# A nanobody on the helical face of a Cupriavidus endopeptidase

The target, a Cupriavidus endopeptidase or one domain of it: MNGYDPTDIRAQERARHEQARKGEHDQRVLLDDVSRLMSRKEGRRFVRHLLGAAGTYQSCFSTNALQMAHSEGKREIGQYLLVLIQQACPERYLEMLSEHMKDERSSDRPNAN

The starting nanobody: EVQLVESGGGLVRAGGSLRLSCAASLRSPSLIVQAMGWFRQDPGKEREFVAAINMGNGSTSYPDSVKGRFTISKDNARNAVYLQMNNLKPEDTAVYYCAVGLLNQPTGLFLLYWGQGTQVTVSS

Backbone model:
């Protein structure tokens, strides 16, 4: 096939559509991979370790975000991972919370009001 | 920001059934409920995961200890979830807490809120 078609604009448009389709496919694969990882206890343990290493949490999964996140690069990766979990399988995040609580030494319960 | 209203607990004999309800009242239109679930806790023990549901696509998760006996369902219009608990055992006795995971759209943060808890007691 020749690449010098007078419809170069159409060729560019097809390439743009194909690139967008590839991007959508890659994102769906990523979210599927996250869901599969989070579906297993070993996977949730690994993800919890990464979230901890990134400095994502200061305590047992506090919901009040520290918007004044003080040291940003590692936190940004942890927050991105949370976004991926949120998009793929937020129900598995709730499940992971129980596994995190079992590993925590303090019996710090959520504040009851 | 968020109020959780739990109901449906009580005393039941082993083998019986109970249905728990939890509704989330959002005080800001910028909050989006993404997932809801249930945890349980005996005094002096750690809180245990019981069930969760993806409020968008309905995907559910359960630990082996309740799988097949408990069913979580949702009502998105009310931001509510229900836990149908069948074939209850004395080991299921606990305070059951509703949990809700929210997206705060302005900040992009995922927030977690807990209910006050409702007692479930299963007598042998």
């Amino acid at each position: 096939m020749n690449g010098y078609d007078p419809t170069d604009i159409r060729a560019q448009e097809r390439a743009r559509h194909e690139q967008a389709r590839k991007g959508e496919h890659d994102q769906r694969v990523l979210l599927d991979d996250v869901s599969r990882l989070m579906s297993r206890k070993e996977g949730r343990r690994f993800v919890r370790h990464l979230l901890g290493a990134a400095g994502t949490y200061q305590s047992c999964f506090s919901t009040n975000a520290l918007q004044m996140a003080h040291s940003e690069g590692k936190r940004e990766i942890g927050q991105y991972l949370l976004v991926l979990i949120q998009q793929a399988c937020p129900e598995r995040y709730l499940e992971m919370l129980s596994e995190h609580m079992k590993d925590e030494r303090s019996s710090d319960r959520p504040n009851a009001n | 920001e968020v109020q959780l209203v739990e109901s449906g607990g009580g005393l039941v004999r082993a083998g019986g059934s109970l249905r728990l309800s939890c509704a989330a009242s959002l005080r800001s239109p910028s909050l989006i409920v993404q997932a809801m679930g249930w945890f349980r806790q005996d005094p002096g023990k750690e809180r245990e995961f019981v069930a969760a549901i993806n409020m968008g696509n309905g995907s559910t998760s359960y630990p082996d200890s309740v799988k097949g006996r408990f069913t979580i369902s949702k009502d998105n219009a009310r931001n509510a979830v229900y836990l149908q608990m069948n074939n209850l055992k004395p080991e299921d006795t606990a305070v059951y807490y509703c949990a809700v995971g929210l997206l705060n759209q302005p900040t992009g943060l995922f927030l977690l809120y807990w209910g006050q808890g409702t007692q479930v007691t299963v007598s042998s």

The site was largely helical, with target Pro90, Tyr93, Leu94 and Leu97 offering nonpolar surface beside polar Gln86, Glu91, Arg92 and Glu95. The nanobody covered it with all three CDR loops and several framework residues. Numbering is sequential along each chain, not by an antibody scheme.

Structures and outcomes were computed, not measured, with binding changes reflecting how favorably each variant's interface was modelled. Each round edited the current lead, initially the starting nanobody.

## CDR1 and CDR2 around target Pro90 and Glu91

Round 1 paired p.Ile53Val with p.Ser61Ala and left predicted binding about the same, so the lead stayed. Binder residue 53 only grazed target Glu91 either way. Ala61 still packed on target Arg92 but lacked serine's hydrogen bonds to Arg92 and Glu95, suggesting those bonds were dispensable.

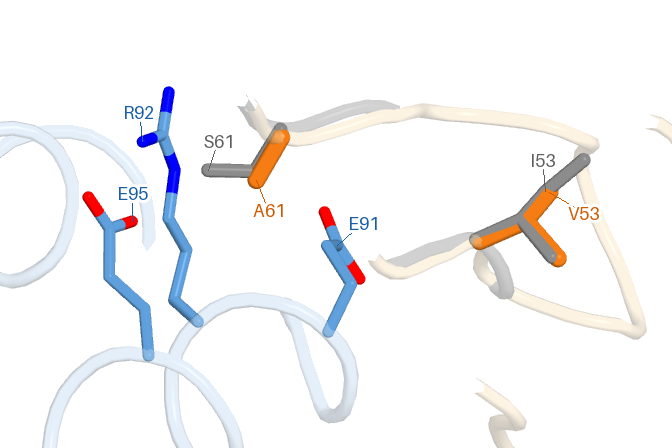
Edits p.Ser61Ala and p.Ile53Val near target Glu91, Arg92 and Glu95, with old side chains gray, new ones orange and target residues blue. The close-ups each come from a single predicted structure, whose polar contacts are dashed; the discussion ignores those that don't recur across predictions.

In round 2, p.Ala35Ile with p.Gly37Trp underperformed in silico and was dropped. Binder Ala35 had packed on target Pro90, and Gly37 had skimmed target Leu94. No reliable pose emerged, perhaps because the added bulk held the surfaces apart.

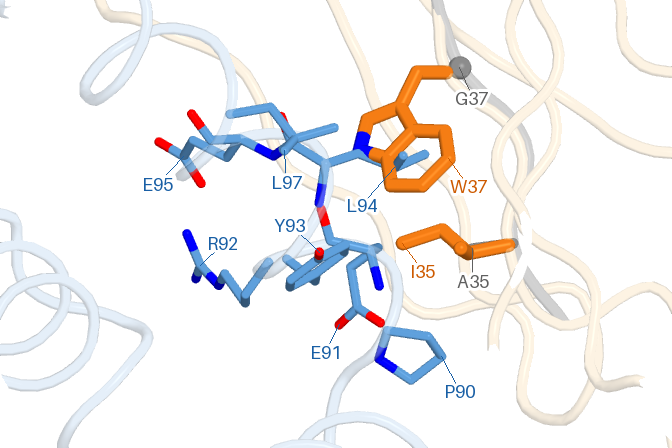
Edits p.Ala35Ile and p.Gly37Trp, overlaid on the earlier pose, near target Pro90 and Leu94.

Round 3's p.Asn54Gln and p.Leu112Ile were expected to reduce affinity sharply and were rejected. Binder Asn54 had packed on target Pro90 and Glu91 and hydrogen-bonded to the latter, while Leu112 had rested on target Leu97. A longer amide or shifted branch may have fitted poorly, but the pose was too uncertain to say.

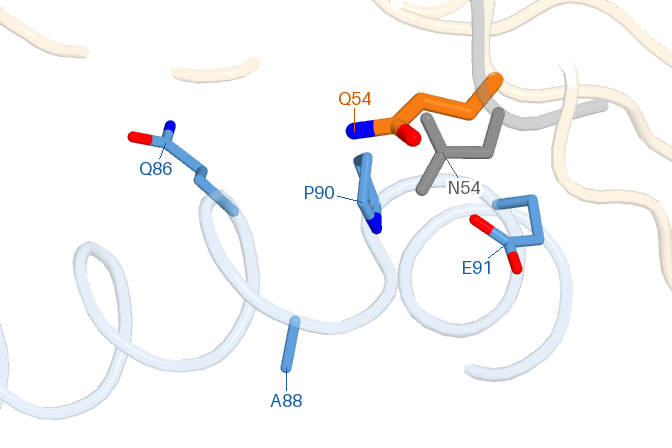
Edit p.Asn54Gln near target Gln86, Pro90 and Glu91.

With p.Asn54Tyr and p.Ser59Leu, round 4 was predicted to bind far worse, without a dependable pose, and was discarded. Binder Ser59 had hardly reached target Glu91. Both rounds replacing Asn54 fared badly, hinting that its short amide suited that glutamate.

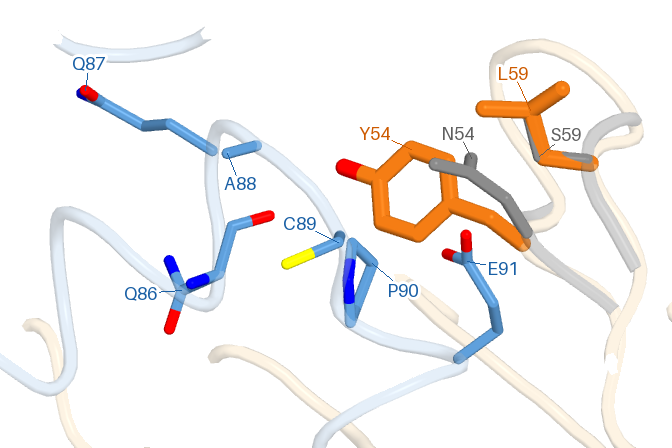
Edits p.Asn54Tyr and p.Ser59Leu, overlaid on the earlier pose, near target Pro90 and Glu91.

## CDR3 and CDR1 along target Tyr93 and Leu94

Round 5 introduced p.Phe110Val and p.Leu112Val, outperformed the starting design in silico and became the current lead. Binder Val110 kept phenylalanine's contacts with target Gln86 and Tyr93 and added Leu82. Val112 extended from target Leu97 to Tyr93 and Leu94. This broader nonpolar packing may have outweighed the loss of binder Phe49's contacts with target Ser98 and binder Leu103's with target Gln86.

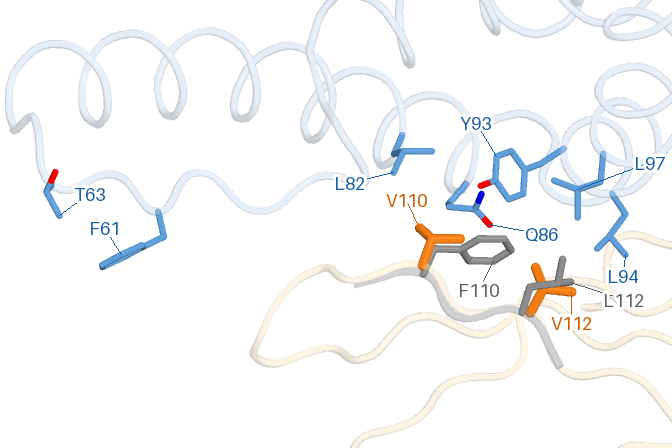
Edits p.Phe110Val and p.Leu112Val near target Leu82, Gln86, Tyr93, Leu94 and Leu97.

Round 6, p.Gly37Gln with p.Leu109Trp, was predicted to bind much worse and went no further. The original residues had only brushed target Leu94 and Gln79, respectively. The variant had no trustworthy pose, a reminder that light contact need not mean spare room.

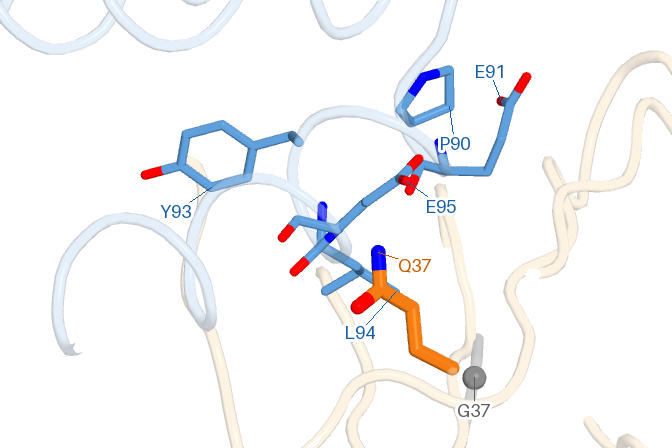
Edit p.Gly37Gln, overlaid on the earlier pose, near target Tyr93, Leu94 and Glu95.

In round 7, p.Gly101Leu and p.Leu103Phe were expected to enhance affinity, and both were carried forward. Where binder Gly101 had merely skimmed target Leu94, leucine packed on Pro90 and Tyr93, plausibly filling a nonpolar gap. Binder Phe103 restored the packing on target Gln86 that Leu103 had lost, and binder Gln34 gained a hydrogen bond to the same glutamine.

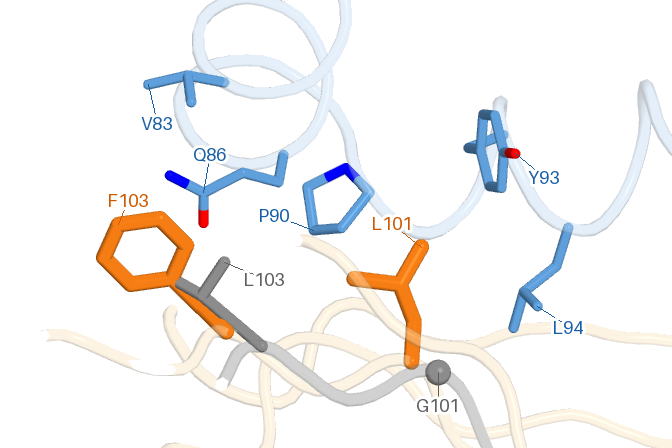
Edits p.Gly101Leu and p.Leu103Phe near target Gln86, Pro90 and Tyr93.

Round 8 combined p.Gln34Phe with p.Leu101Ala, underperformed badly in silico and was set aside. Binder Phe34 still packed on target Gln86 and Pro90 but could not make glutamine's hydrogen bond. Ala101 touched target Leu94 instead of Pro90 and Tyr93, and binder Val110 lost target Gln86. Either edit could have been responsible.

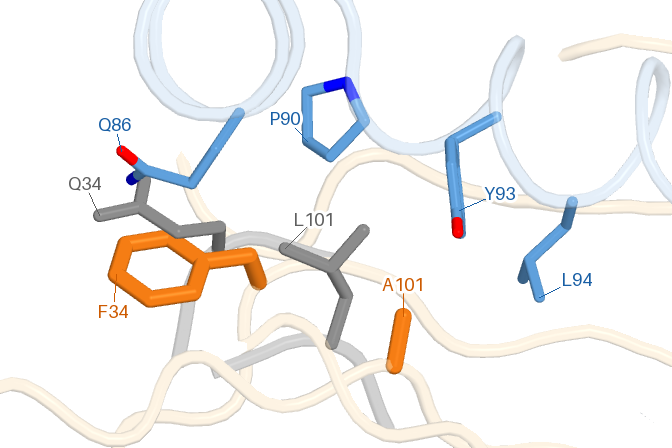
Edits p.Gln34Phe and p.Leu101Ala near target Gln86, Pro90, Tyr93 and Leu94.

## The charged patch and the CDR1 face

Round 9's p.Ala52Leu and p.Ser61Arg were predicted to bind far worse and were not kept. Binder Leu52 added target Glu95 to alanine's contacts with Glu91 and Leu94, while binder Phe49 lost Leu94. Arg61 traded serine's hydrogen bonds for a salt bridge to target Glu95 but sat close to target Arg92. Crowding or charge repulsion may have outweighed the new contacts.

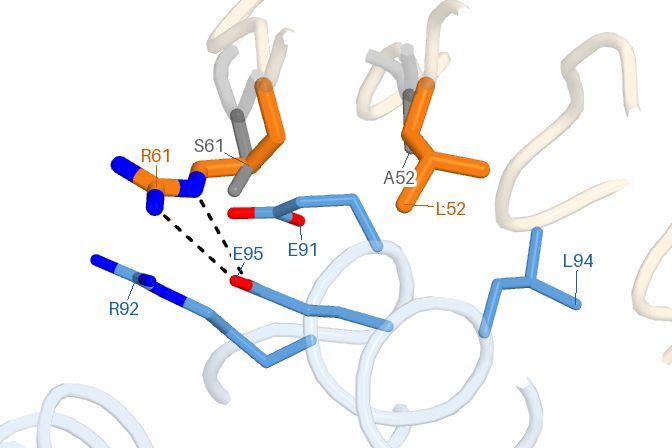
Edits p.Ser61Arg and p.Ala52Leu near target Glu91, Arg92, Leu94 and Glu95.

For p.Met36Phe with p.Leu109Val in round 10, predicted affinity was essentially unchanged, and the lead stood. Binder residue 36 stayed marginal to target Leu94, and Val109 lost leucine's faint touch on target Gln79. Binder Gln34's hydrogen bond to target Gln86 disappeared at no evident cost.

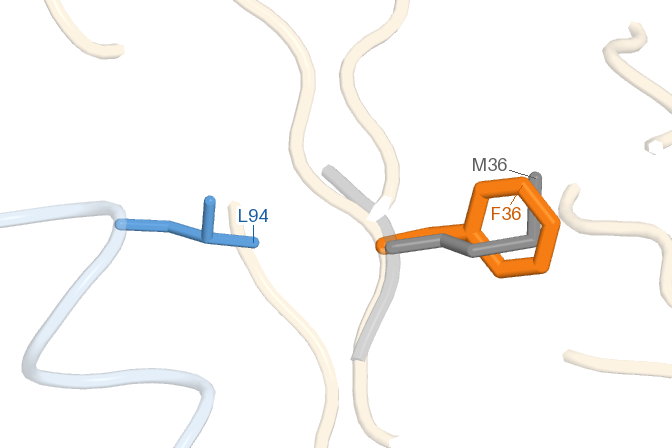
Edit p.Met36Phe near target Leu94.

Round 11 tried p.Ala35Phe and p.Ser59Tyr, which were expected to reduce affinity greatly and were dropped. Rings replaced small binder residues facing target Pro90 and Glu91. No credible pose resulted, consistent with limited room there.

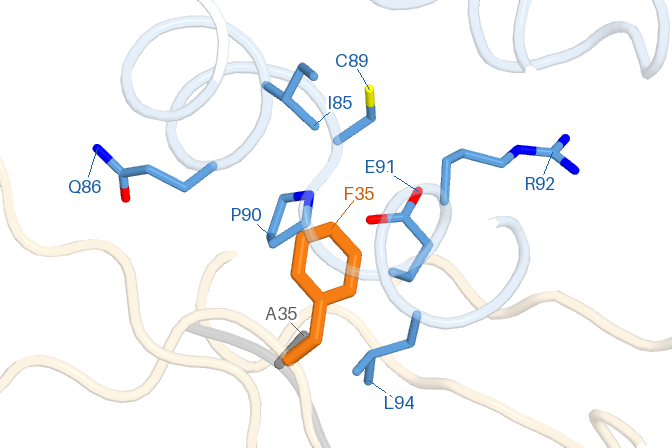
Edit p.Ala35Phe, overlaid on the earlier pose, near target Pro90, Glu91 and Leu94.

## CDR3 and its neighbors from target Gln79 to Leu94

In round 12, p.Leu101Trp with p.Phe103Ile underperformed heavily in silico and was rejected. Binder Leu101 had packed on target Pro90 and Tyr93, and Phe103 on target Gln86. Tryptophan may have overfilled leucine's space, though the uncertain pose could not confirm it.

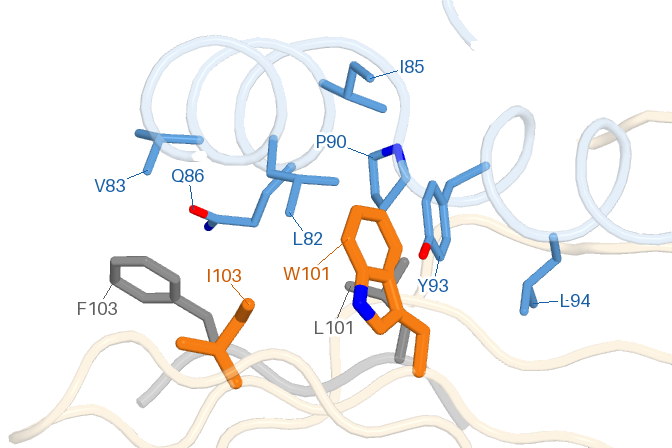
Edits p.Leu101Trp and p.Phe103Ile near target Gln86, Pro90 and Tyr93.

Round 13, p.Phe103Leu with p.Val110Leu, performed on a par with the current lead in silico and did not replace it. Binder Leu103 only grazed target Gln86, while Leu110 kept valine's packing on target Leu82 and Gln86. The ring at 103 therefore seemed nonessential.

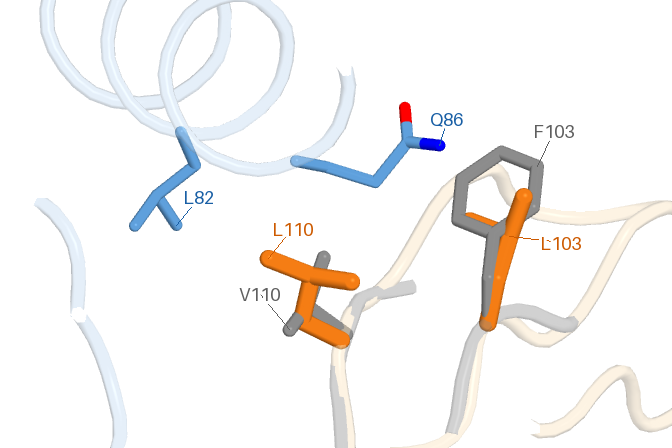
Edits p.Val110Leu and p.Phe103Leu, with the old binder overlaid on the new pose, near target Leu82 and Gln86.

Round 14's p.Gly37Asp and p.Leu109Met were predicted to bind much worse, gave no reliable pose and were discarded. Both positions had been in only slight contact, with target Leu94 and Gln79 respectively. Aspartate probably brought unwelcome bulk and charge beside that leucine.

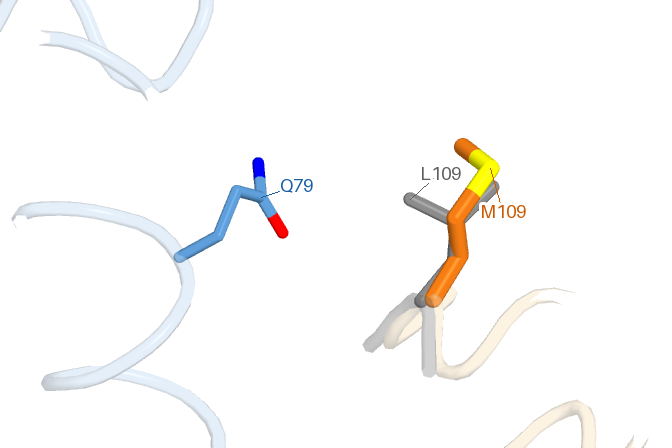
Edit p.Leu109Met, overlaid on the earlier pose, near target Gln79.

Round 15 paired p.Gly37Asp with p.Phe103Asp, was expected to reduce affinity steeply and was also dropped. A charge replaced the binder ring that had packed on target Gln86, and the pose was unresolved. Every replacement of binder Gly37 had now accompanied a loss, suggesting no room for a side chain.

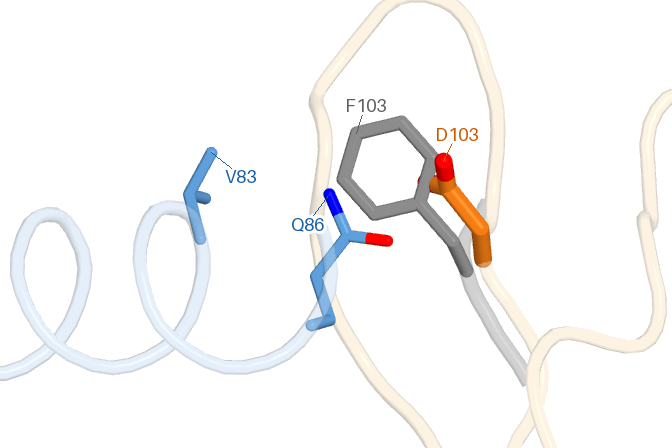
Edit p.Phe103Asp, overlaid on the earlier pose, near target Val83 and Gln86.

With p.Ala35Val and p.Leu101Ile, round 16 fell far behind in silico and was not retained. Both original residues had packed on target Pro90, and no convincing pose remained. Side chains that branch next to the backbone may have been too awkward for this close fit.

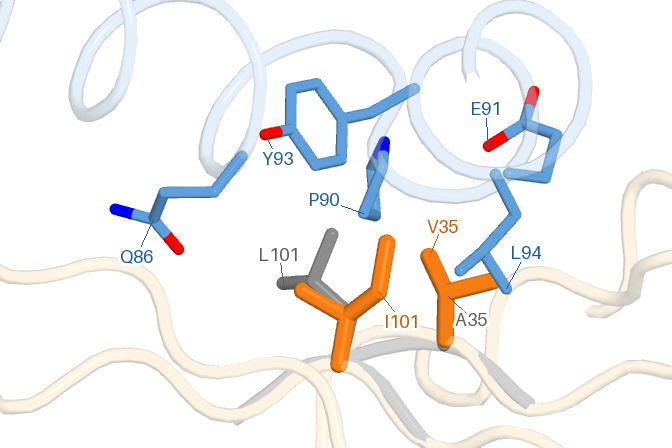
Edits p.Leu101Ile and p.Ala35Val, overlaid on the earlier pose, near target Pro90 and Tyr93.

In round 17, p.Ala52Gly with p.Phe103Ile was predicted to bind worse, leaving the lead in place. Binder Gly52 lost alanine's packing on target Leu94 and scarcely reached Glu91, while binder Gln34's hydrogen bond and Val110's packing with target Gln86 vanished. Ile103 still packed on that glutamine, pointing tentatively to the missing methyl here and to tryptophan in round 12.

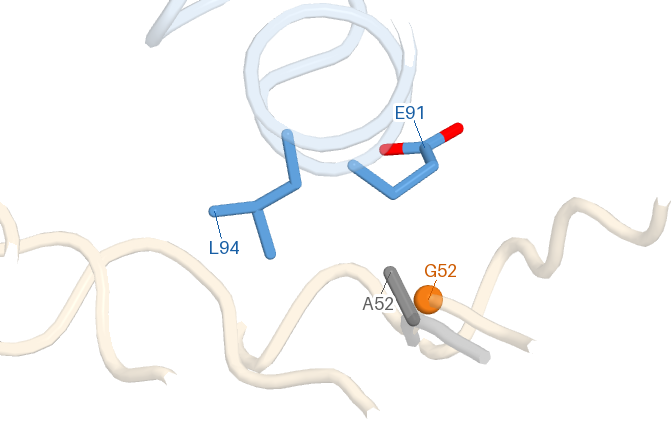
Edit p.Ala52Gly near target Glu91 and Leu94.

Round 18 made p.Val110Phe and p.Tyr113Ser, outperformed the current lead in silico and replaced it. Binder Phe110 added target Ile85 and Tyr93 to valine's contacts with Leu82 and Gln86, plus a backbone hydrogen bond to target Tyr57. The ring appeared better seated than in the starting design. Binder residue 113 made no steady contact before or after, but an indirect contribution could not be excluded.

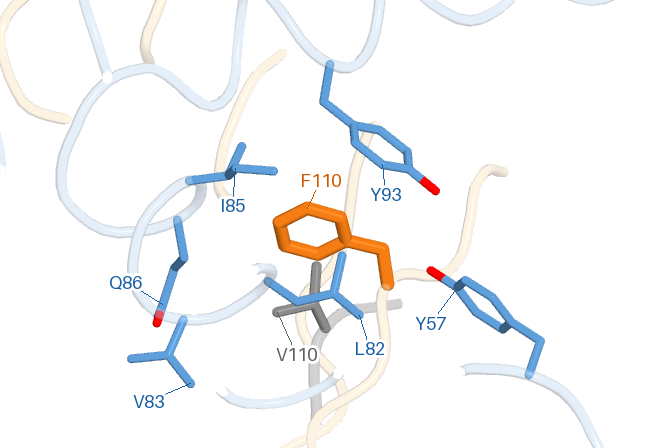
Edit p.Val110Phe near target Tyr57, Leu82, Ile85, Gln86 and Tyr93.

## The whole interface

The round 18 design was the best overall, with a confidently modelled interface, and was predicted to bind far better than the start. It carried p.Gly101Leu, p.Leu103Phe, p.Leu112Val and p.Tyr113Ser, with position 110 back at phenylalanine.

Its sequence: EVQLVESGGGLVRAGGSLRLSCAASLRSPSLIVQAMGWFRQDPGKEREFVAAINMGNGSTSYPDSVKGRFTISKDNARNAVYLQMNNLKPEDTAVYYCAVLLFNQPTGLFLVSWGQGTQVTVSS

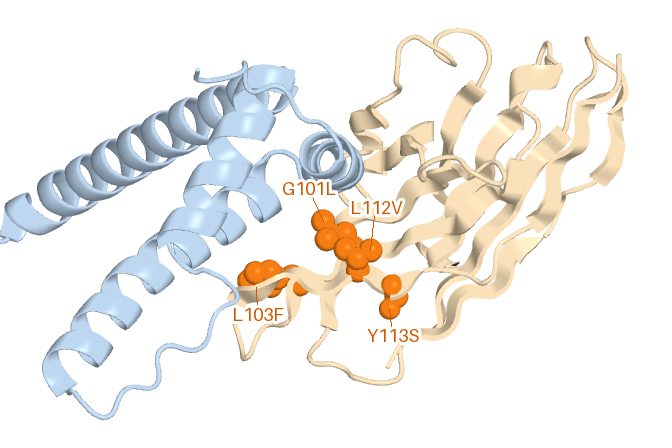
The final complex, with the target pale blue, the binder pale orange and side chains that differ from the start as orange spheres.

The predictions favored nonpolar CDR3 side chains along the target's helical face: Leu101 on target Pro90, Tyr93 and Leu94; phenylalanine or leucine at 103 near target Gln86; Phe110 across target Leu82, Ile85 and Tyr93; and Val112 on target Leu97. Binder Phe39 and Phe49 also covered target Leu94, and binder Glu46 formed a salt bridge with target Arg105.

Around target Pro90 to Leu94, they favored keeping binder Ala35, Gly37 and Ala52 small, with the amides of binder Gln34 and Asn54 facing target Gln86 and Glu91. Because edits came in pairs, these individual preferences remained inferences. The predictions argued against bulk at 35, 37 or 52, removing the methyl at 52, replacing Leu101, aspartate at 37 or 103, and arginine at 61 beside target Arg92.